User: Which surface of the regulatory protein RecX does this 94-residue minibinder cover?

Target: MNIVEAAVRILRVRAHSRYELEQKLLNQGYDELAVNQAVQYVTERGYLNDAALCDVLLDQYAQMNKYSLRETCLKLRRRGLPADLITAKLAERDGEFEYQAAFRLAARYFCAENGADMNKLIRRLAAKGFKTGTVRKVLERLRDMAP

Starting binder: GVSPEDLQIIENAMAEMREVKAQLQELLEKGKIEGLNPLAKKGLAIFEAMQDKVNKLYQEGKASLKEAKELSNQLFQILEEIFVTAFKIQRANS

Modelled complex:
């Protein structure tokens, strides 16, 4: 199979990062020079775009409200997206990216344990990688009572 | 028009709504709720009204990223109020 045909076939299944496509073509036995040329070719045609993939995945993760910022970064890195790209894209977004996810997770712990130990909530949220500022906001909201 | 990306946004919003409803039902059922009954009924009614609004927008093909984000935020506010209320009642009963 022609390497460009192989690349297009891979990309038609789903969007890939540059790294993911490179690894799949190398694993199919194409040499590094041929892989680099094929990757450049599909990039020029708009079939490959790490920044666009990062935006799509961040939109999906944000709508799920399920993951900490740290977990989100790990998932994006597992998709082969560069750390500097991920950092830049997250800097463009609202600083409260992970608050809803943390709050929903606290609600899940409350339901699962028939109550909530405040110290246990703190430890569980921190273990999931939520920032100290995010955890503090969740706790403040839970303590916020009308006078 | 409804693009594949717009359809994914709508499907994610609907999936989140189903998860929030399950969390609300679990909060109502799992034993921190005996003092919650009037607030829980009001919260569930608000949630159902919001879910009906999202379903209608989805069926009419009017979904957009902005609308999905706005509805997701409203659903979160409902979850937040009910959970804070449940937590408050547990604290008062301990």
């Amino acid at each position: 199979m022609n390497i460009v045909e192989a690349a297009v076939r891979i990309l038609r299944v789903r969007a890939h990062s540059r790294y993911e496509l490179e690894q799949k073509l190398l694993n199919q036995g194409y040499d590094e020079l041929a892989v680099n040329q094929a990757v450049q070719y599909v990039t020029e045609r708009g079939y490959l775009n790490d920044a666009a993939l990062c935006d799509v995945l961040l939109d999906q993760y944000a709508q799920m409200n399920k993951y900490s910022l740290r977990e989100t970064c790990l998932k994006l890195r597992r998709r082969g997206l560069p750390a500097d790209l991920i950092t830049a894209k997250l800097a463009e977004r609202d600083g409260e990216f992970e608050y809803q996810a943390a709050f929903r997770l606290a609600a899940r712990y409350f339901c699962a344990e028939n109550g909530a130990d405040m110290n246990k909530l703190i430890r569980r949220l921190a273990a999931k990688g939520f920032k100290t500022g995010t955890v503090r906001k969740v706790l403040e909201r839970l303590r916020d009572m009308a006078p | 028009g409804v693009s594949p990306e717009d359809l994914q946004i709508i499907e994610n919003a609907m999936a989140e709504m189903r998860e929030v409803k399950a969390q609300l039902q679990e909060l109502l059922e799992k034993g921190k709720i005996e003092g919650l009954n009037p607030l829980a009924k009001k919260g569930l009614a608000i949630f159902e009204a919001m879910q009906d609004k999202v379903n209608k927008l989805y069926q009419e093909g009017k979904a957009s990223l902005k609308e999905a984000k706005e509805l997701s935020n409203q659903l979160f506010q409902i979850l937040e109020e009910i959970f804070v209320t449940a937590f408050k009642i547990q604290r008062a009963n301990s």

Model: It covers a mostly helical face, where the target's Phe103, Ala107, Phe110 and Leu142 form a hydrophobic patch bordered by Gln100, Arg104 and Arg141. The starting binder meets it with helices 1 and 3. All structures and outcomes here are computed predictions, and none is a measurement. Each step mutates the parent, meaning the best design so far, and is compared with it.

User: What do p.Lys32Gly, p.Phe83Trp and p.Gln90Tyr do?

Model: They bring a large predicted loss, and the parent stays. Binder Phe83, on helix 3, sits in the hydrophobic patch, Gln90 lies against target Phe110 and Gly115, and loop residue Lys32 grazes target Asn114. Tryptophan may be too bulky for the patch, but the mutant cannot be placed reliably, so the cause is uncertain.

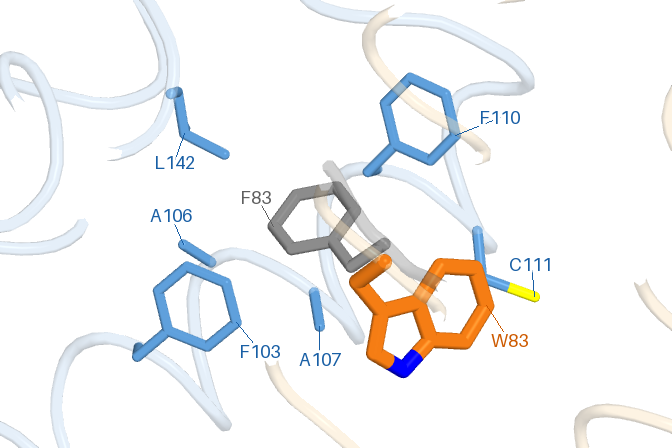
Binder p.Phe83Trp, with the old side chain gray, the new one orange, and target residues including Phe103, Ala107 and Phe110 blue. Here and below, any dashes link polar atoms that lie close in one sampled model; only those that persist from model to model count as bonds in the text.

User: How about p.Phe76Asn with p.Gln90Lys?

Model: This is a far poorer predicted binder and is dropped. On helix 3, it gives up a ring resting on target Tyr99, Gln100, Phe103 and Arg104, and puts a charge where glutamine meets target Phe110. No dependable complex emerges to show what either new residue does.

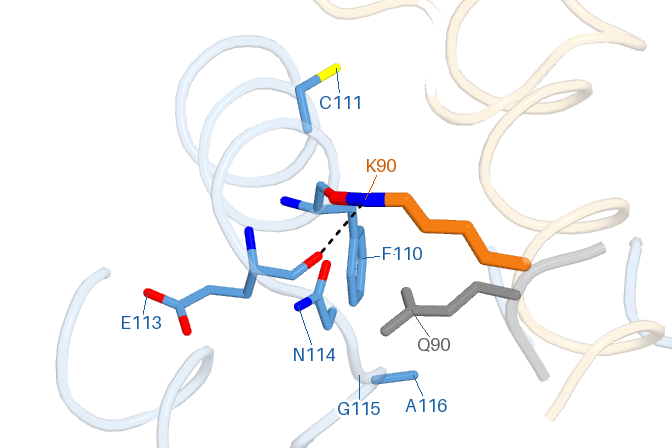
Binder p.Gln90Lys beside target Phe110, Asn114 and Gly115.

User: And p.Gln23Lys, p.Lys32Glu and p.Glu80Asn?

Model: The set is predicted to be severely damaging. In the parent, Gln23 on helix 1 hydrogen-bonds to target Arg104, while Glu80 on helix 3 bonds to target Tyr99 and pairs with Arg141. Placing lysine near one arginine and removing the acid from another plausibly hurts, though the mutant's binding mode is unresolved.

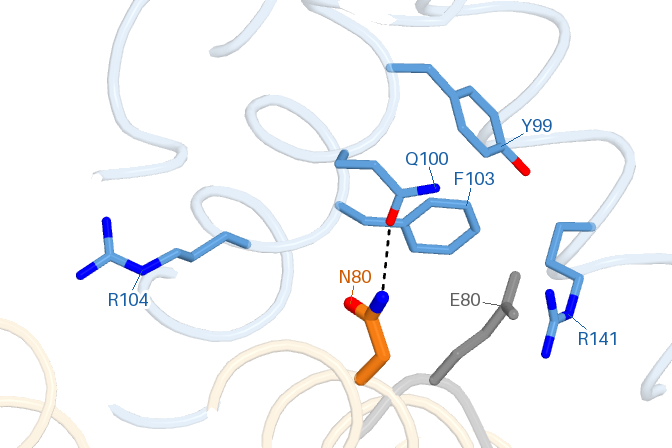
Binder p.Glu80Asn with target Tyr99, Phe103 and Arg141.

User: What comes of p.Asn12Phe and p.Gln90Tyr?

Model: The design is predicted to bind more weakly and is set aside. Phe12 on binder helix 1 lies against target Gln60, Gln63 and Met64, an area the asparagine only skims, and Tyr90 keeps the glutamine's partners. Despite added contacts, binder Gln23 loses a hydrogen bond to target Arg104, which may contribute.

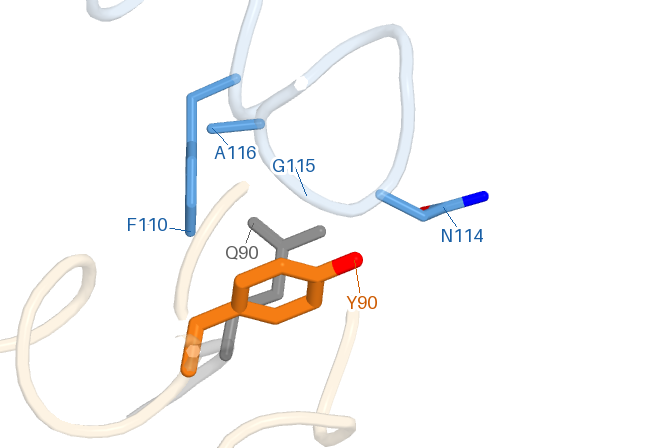
Binder p.Gln90Tyr near target Phe110 and Gly115.

User: What about p.Phe76Trp, p.Phe83Met and p.Gln90Leu?

Model: A large predicted loss leaves the starting design as parent. All three helix 3 positions originally touch the target's Phe103 or Phe110. The replacements are hydrophobic, yet yield no trustworthy arrangement, so greasy character alone seems insufficient. No single mutation can be blamed.

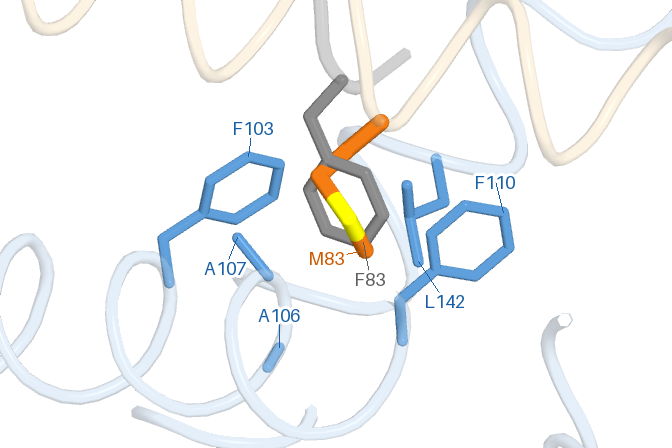
Binder p.Phe83Met among target Phe103, Ala107 and Phe110.

User: And p.Phe76Asn together with p.Phe83Met?

Model: This is a far better predicted binder, and it becomes the parent. Binder Asn76 keeps only target Gln100 of the ring's partners, while Met83 retains target Phe103, Ala107 and Phe110 but leaves Ala106 and Leu142. The binder shifts: Glu16 and Glu19 on helix 1 lose their salt bridges to target Arg104, while binder Leu36 and Ala40 reach target Phe110, and binder Asn37 meets target Asn114.

Removing two rigid rings may let helix 2 settle against the target. Each mutation also appears in an earlier losing set, so the benefit seems to depend on the combination.

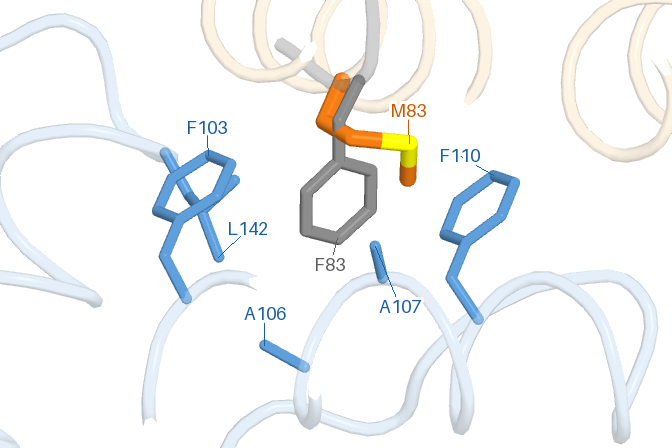
Binder p.Phe83Met with target Phe103, Ala106, Ala107, Phe110 and Leu142.

User: What follows from p.Asn37Tyr, p.Leu44Lys and p.Gln90Lys?

Model: They give a predicted gain, and all three carry forward. On binder helix 2, Tyr37 extends beyond target Asn114 to Phe110 and Gly115, and hydrogen-bonds to the Asn114 backbone. Binder Lys44 lies along target Ala107, Arg108 and Cys111, as leucine does. Lys90 forfeits a hydrogen bond to the backbone of target Ala116. The tyrosine's broader fit is a plausible source of the gain, although it is not isolated.

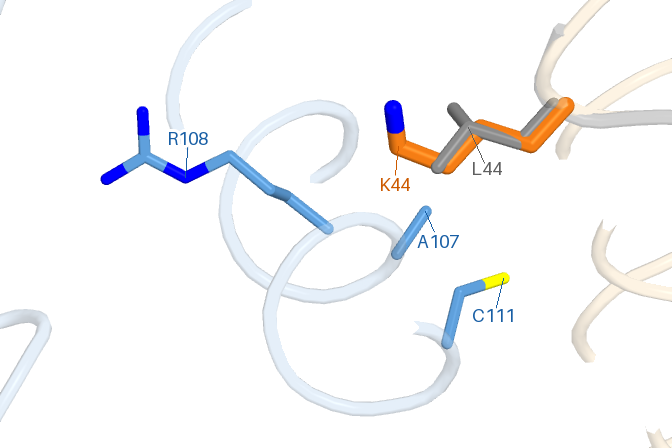
Binder p.Leu44Lys alongside target Ala107, Arg108 and Cys111.

User: What if p.Lys44Leu and p.Met83Phe restore two original residues?

Model: The pair is predicted to be neutral, so the parent stands. Binder Leu44 keeps the same neighbours, and Phe83 adds target Cys111. Elsewhere, a salt bridge to target Arg108 appears as one to Arg104 disappears. In this setting, methionine apparently is not essential.

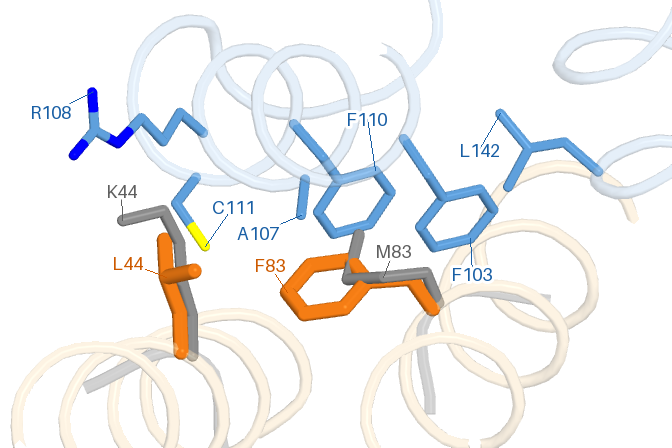
Binder p.Met83Phe and p.Lys44Leu with target Phe103, Ala107, Phe110 and Cys111.

User: How do p.Lys41Trp and p.Ala68Thr fare?

Model: They are predicted to be deleterious and are not kept. Lys41 on binder helix 2 touches target Cys111 and hydrogen-bonds to Asn114, whereas tryptophan merely brushes Cys111. Thr68 on helix 3 adds a hydrogen bond to target Gln63. Losing the lysine's contacts may outweigh that bond, or threonine may carry its own cost.

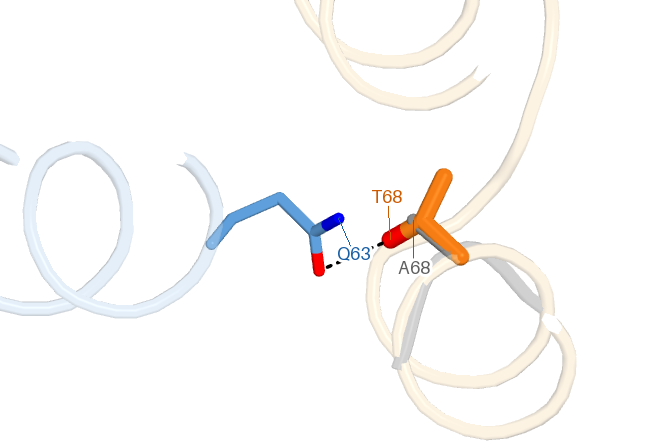
Binder p.Ala68Thr next to target Gln63.

User: What happens with p.Glu48Leu, p.Lys69Met and p.Asn76Gln?

Model: This step is predicted to bind much more weakly. In the parent, Glu48 on helix 2 pairs with target Arg104, the Lys69 backbone bonds to target Gln63, and Asn76 bonds to target Asn65. Leucine cannot form a salt bridge, and glutamine may be too long for the asparagine's site, but there is no reliable mutant complex to confirm either idea.

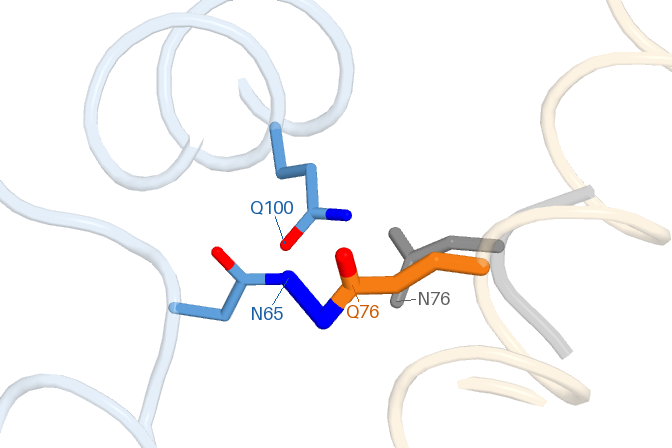
Binder p.Asn76Gln with target Asn65 and Gln100.

User: And p.Gln8Arg, p.Lys44Tyr and p.Gln51Lys?

Model: They are predicted to be tolerated, without displacing the parent. Binder position 8, on helix 1, has no lasting target contact either way, and Tyr44 covers the same surface as lysine. Lys51 on helix 2 keeps a bond to the target's Gln63 backbone and reaches Asn65 and Arg104, yet those additions bring no clear advantage.

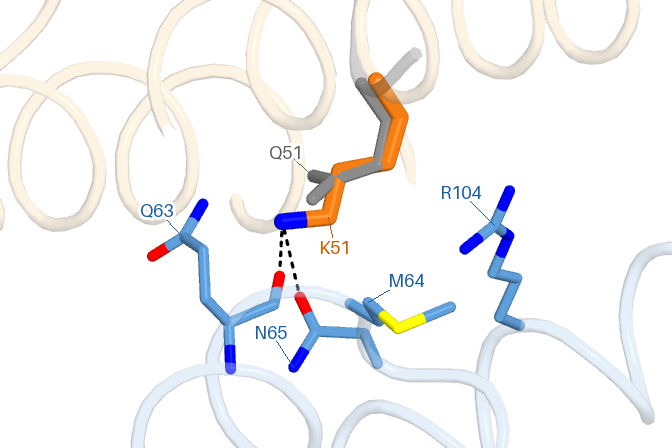
Binder p.Gln51Lys near target Gln63, Asn65 and Arg104.

User: What is the effect of p.Tyr58Gln, p.Leu65Arg and p.Lys69Ser?

Model: The result is a poorer predicted binder. Tyr58 on binder helix 2 spans target Gln60 and Gln63, while glutamine reaches only Gln63. On helix 3, Ser69 loses the backbone hydrogen bond to that same residue. Binder Arg65 gains a salt bridge with target Asp59, which apparently fails to compensate.

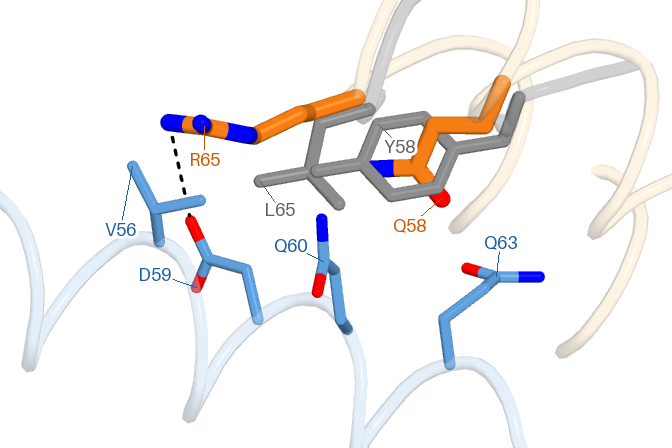
Binder p.Leu65Arg and p.Tyr58Gln beside target Asp59, Gln60 and Gln63.

User: What about p.Lys32Met, p.Glu81Asp and p.Met83Phe?

Model: Predicted binding is essentially unchanged, and the parent remains. The binder's loop position 32 has no stable target partner before or after. Asp81 on helix 3 forms a salt bridge with target Arg141, which glutamate hardly reaches, and Phe83 again adds target Cys111. More contacts do not necessarily mean a predicted gain.

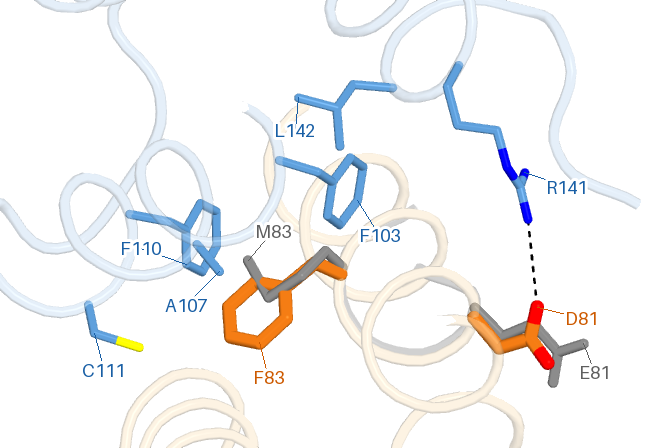
Binder p.Met83Phe and p.Glu81Asp with target Phe103, Phe110, Cys111 and Arg141.

User: How do p.Glu48Asn, p.Glu81Arg and p.Lys88Leu compare?

Model: They produce a predicted loss. Binder Asn48 offers target Arg104 a hydrogen bond in place of a salt bridge. On helix 3, Leu88 abandons the lysine's pairing with target Asp144, and Arg81 loses a faint contact with target Arg141. Reduced charge complementarity is a likely explanation, though each mutation's share is unknown.

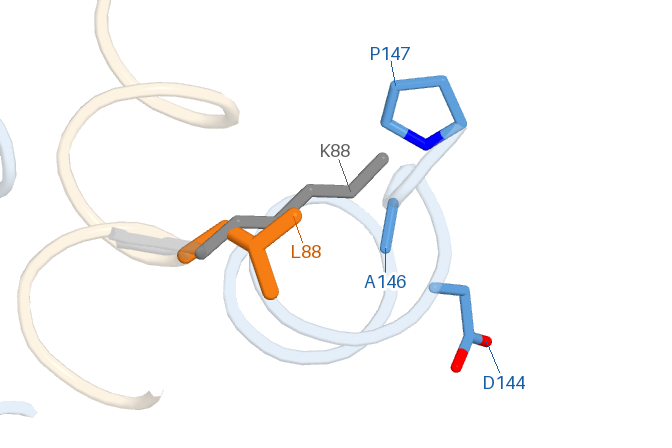
Binder p.Lys88Leu near target Asp144, Ala146 and Pro147.

User: And p.Asp52Asn with p.Arg91Lys?

Model: This step is predicted to be neutral and is not adopted. Asn52 on binder helix 2 gives up a salt bridge to target Arg104, and Lys91 on helix 3 loses a hydrogen bond to the target's Leu142 backbone. Both seem dispensable here, the former perhaps because binder Glu48 also pairs with that arginine.

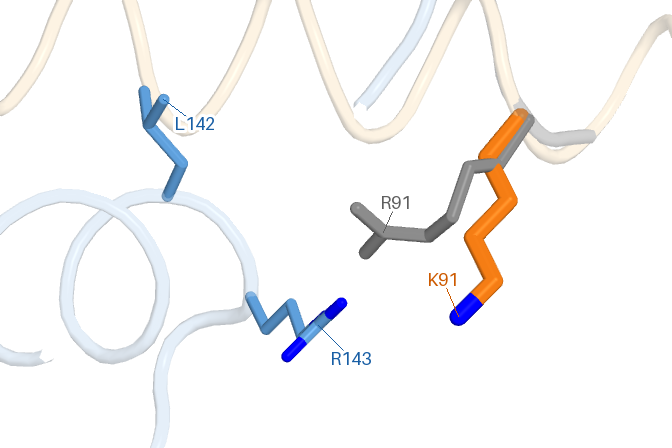
Binder p.Arg91Lys beside target Leu142 and Arg143.

User: What do p.Phe47Gln, p.Leu65Asn and p.Arg91Asp do?

Model: Together they are predicted to be damaging. Gln47 on binder helix 2 still touches target Arg104, but binder Glu48 and Asp52 both lose their salt bridges to it, and binder Lys44 brings a like charge close. The phenyl ring may help position that arginine. Binder Asn65 also loosens from target Asp59, and Asp91 loses the bond to target Leu142, so the cause could be shared.

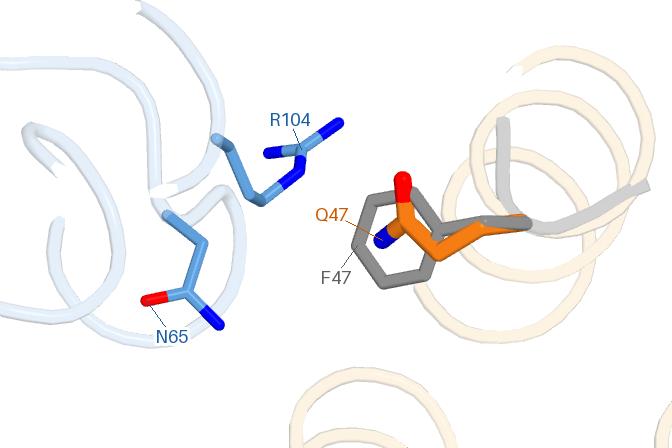
Binder p.Phe47Gln with target Asn65 and Arg104.

User: How about p.Tyr58Leu, p.Ala68Thr and p.Asn73Thr?

Model: The mutant is predicted to bind more weakly, so the parent holds. Binder Leu58 loses target Gln60, Thr73 on helix 3 loses the hydrogen bond to target Gln100, and binder Asp52 parts from target Arg104. Thr68 again bonds to target Gln63, seemingly without offsetting those losses.

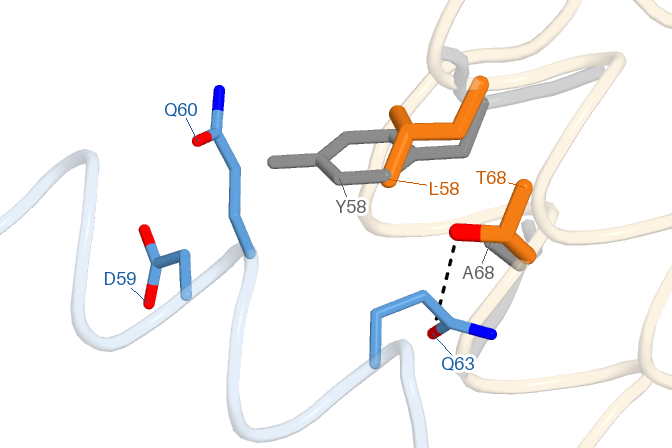
Binder p.Tyr58Leu and p.Ala68Thr near target Asp59, Gln60 and Gln63.

User: Which design is best overall?

Model: The one carrying p.Phe76Asn and p.Phe83Met, followed by p.Asn37Tyr, p.Leu44Lys and p.Gln90Lys. It is predicted to bind far more tightly than the start, through a confidently modelled interface on helices 2 and 3.

Final binder: GVSPEDLQIIENAMAEMREVKAQLQELLEKGKIEGLYPLAKKGKAIFEAMQDKVNKLYQEGKASLKEAKELSNQLNQILEEIMVTAFKIKRANS

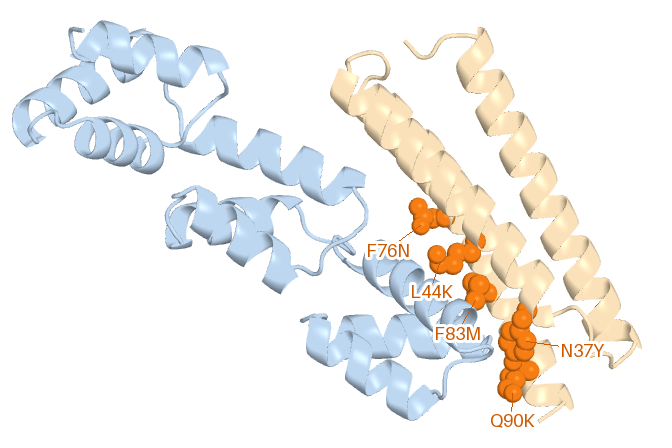
The final complex, with the target pale blue, the binder pale orange, and side chains that differ from the start as orange spheres.

User: What does this target want from a binder?

Model: The predictions favor hydrophobic cover around target Phe103, Ala107 and Phe110, supplied by binder Tyr37, Ala40, Leu79, Met83, Ala86 and Phe87. In the shifted arrangement, position 83 accepts methionine or phenylalanine, and position 44 accepts lysine, leucine or tyrosine.

Around that patch, they favor matched charges: binder Glu48, with Phe47 beside it, at target Arg104, binder Glu80 at target Arg141, and binder Lys88 at target Asp144. They also favor hydrogen bonds from binder Lys41, Asn73 and Asn76 to target Asn114, Gln100 and Asn65 respectively, and the binder's Tyr58 ring across target Gln60 and Gln63.

They disfavor sets that remove those charges, shrink binder Tyr58, or put tryptophan at binder positions 41, 76 or 83, the latter two seen only in the starting design. Because every step combines mutations, these preferences for individual positions remain inferences.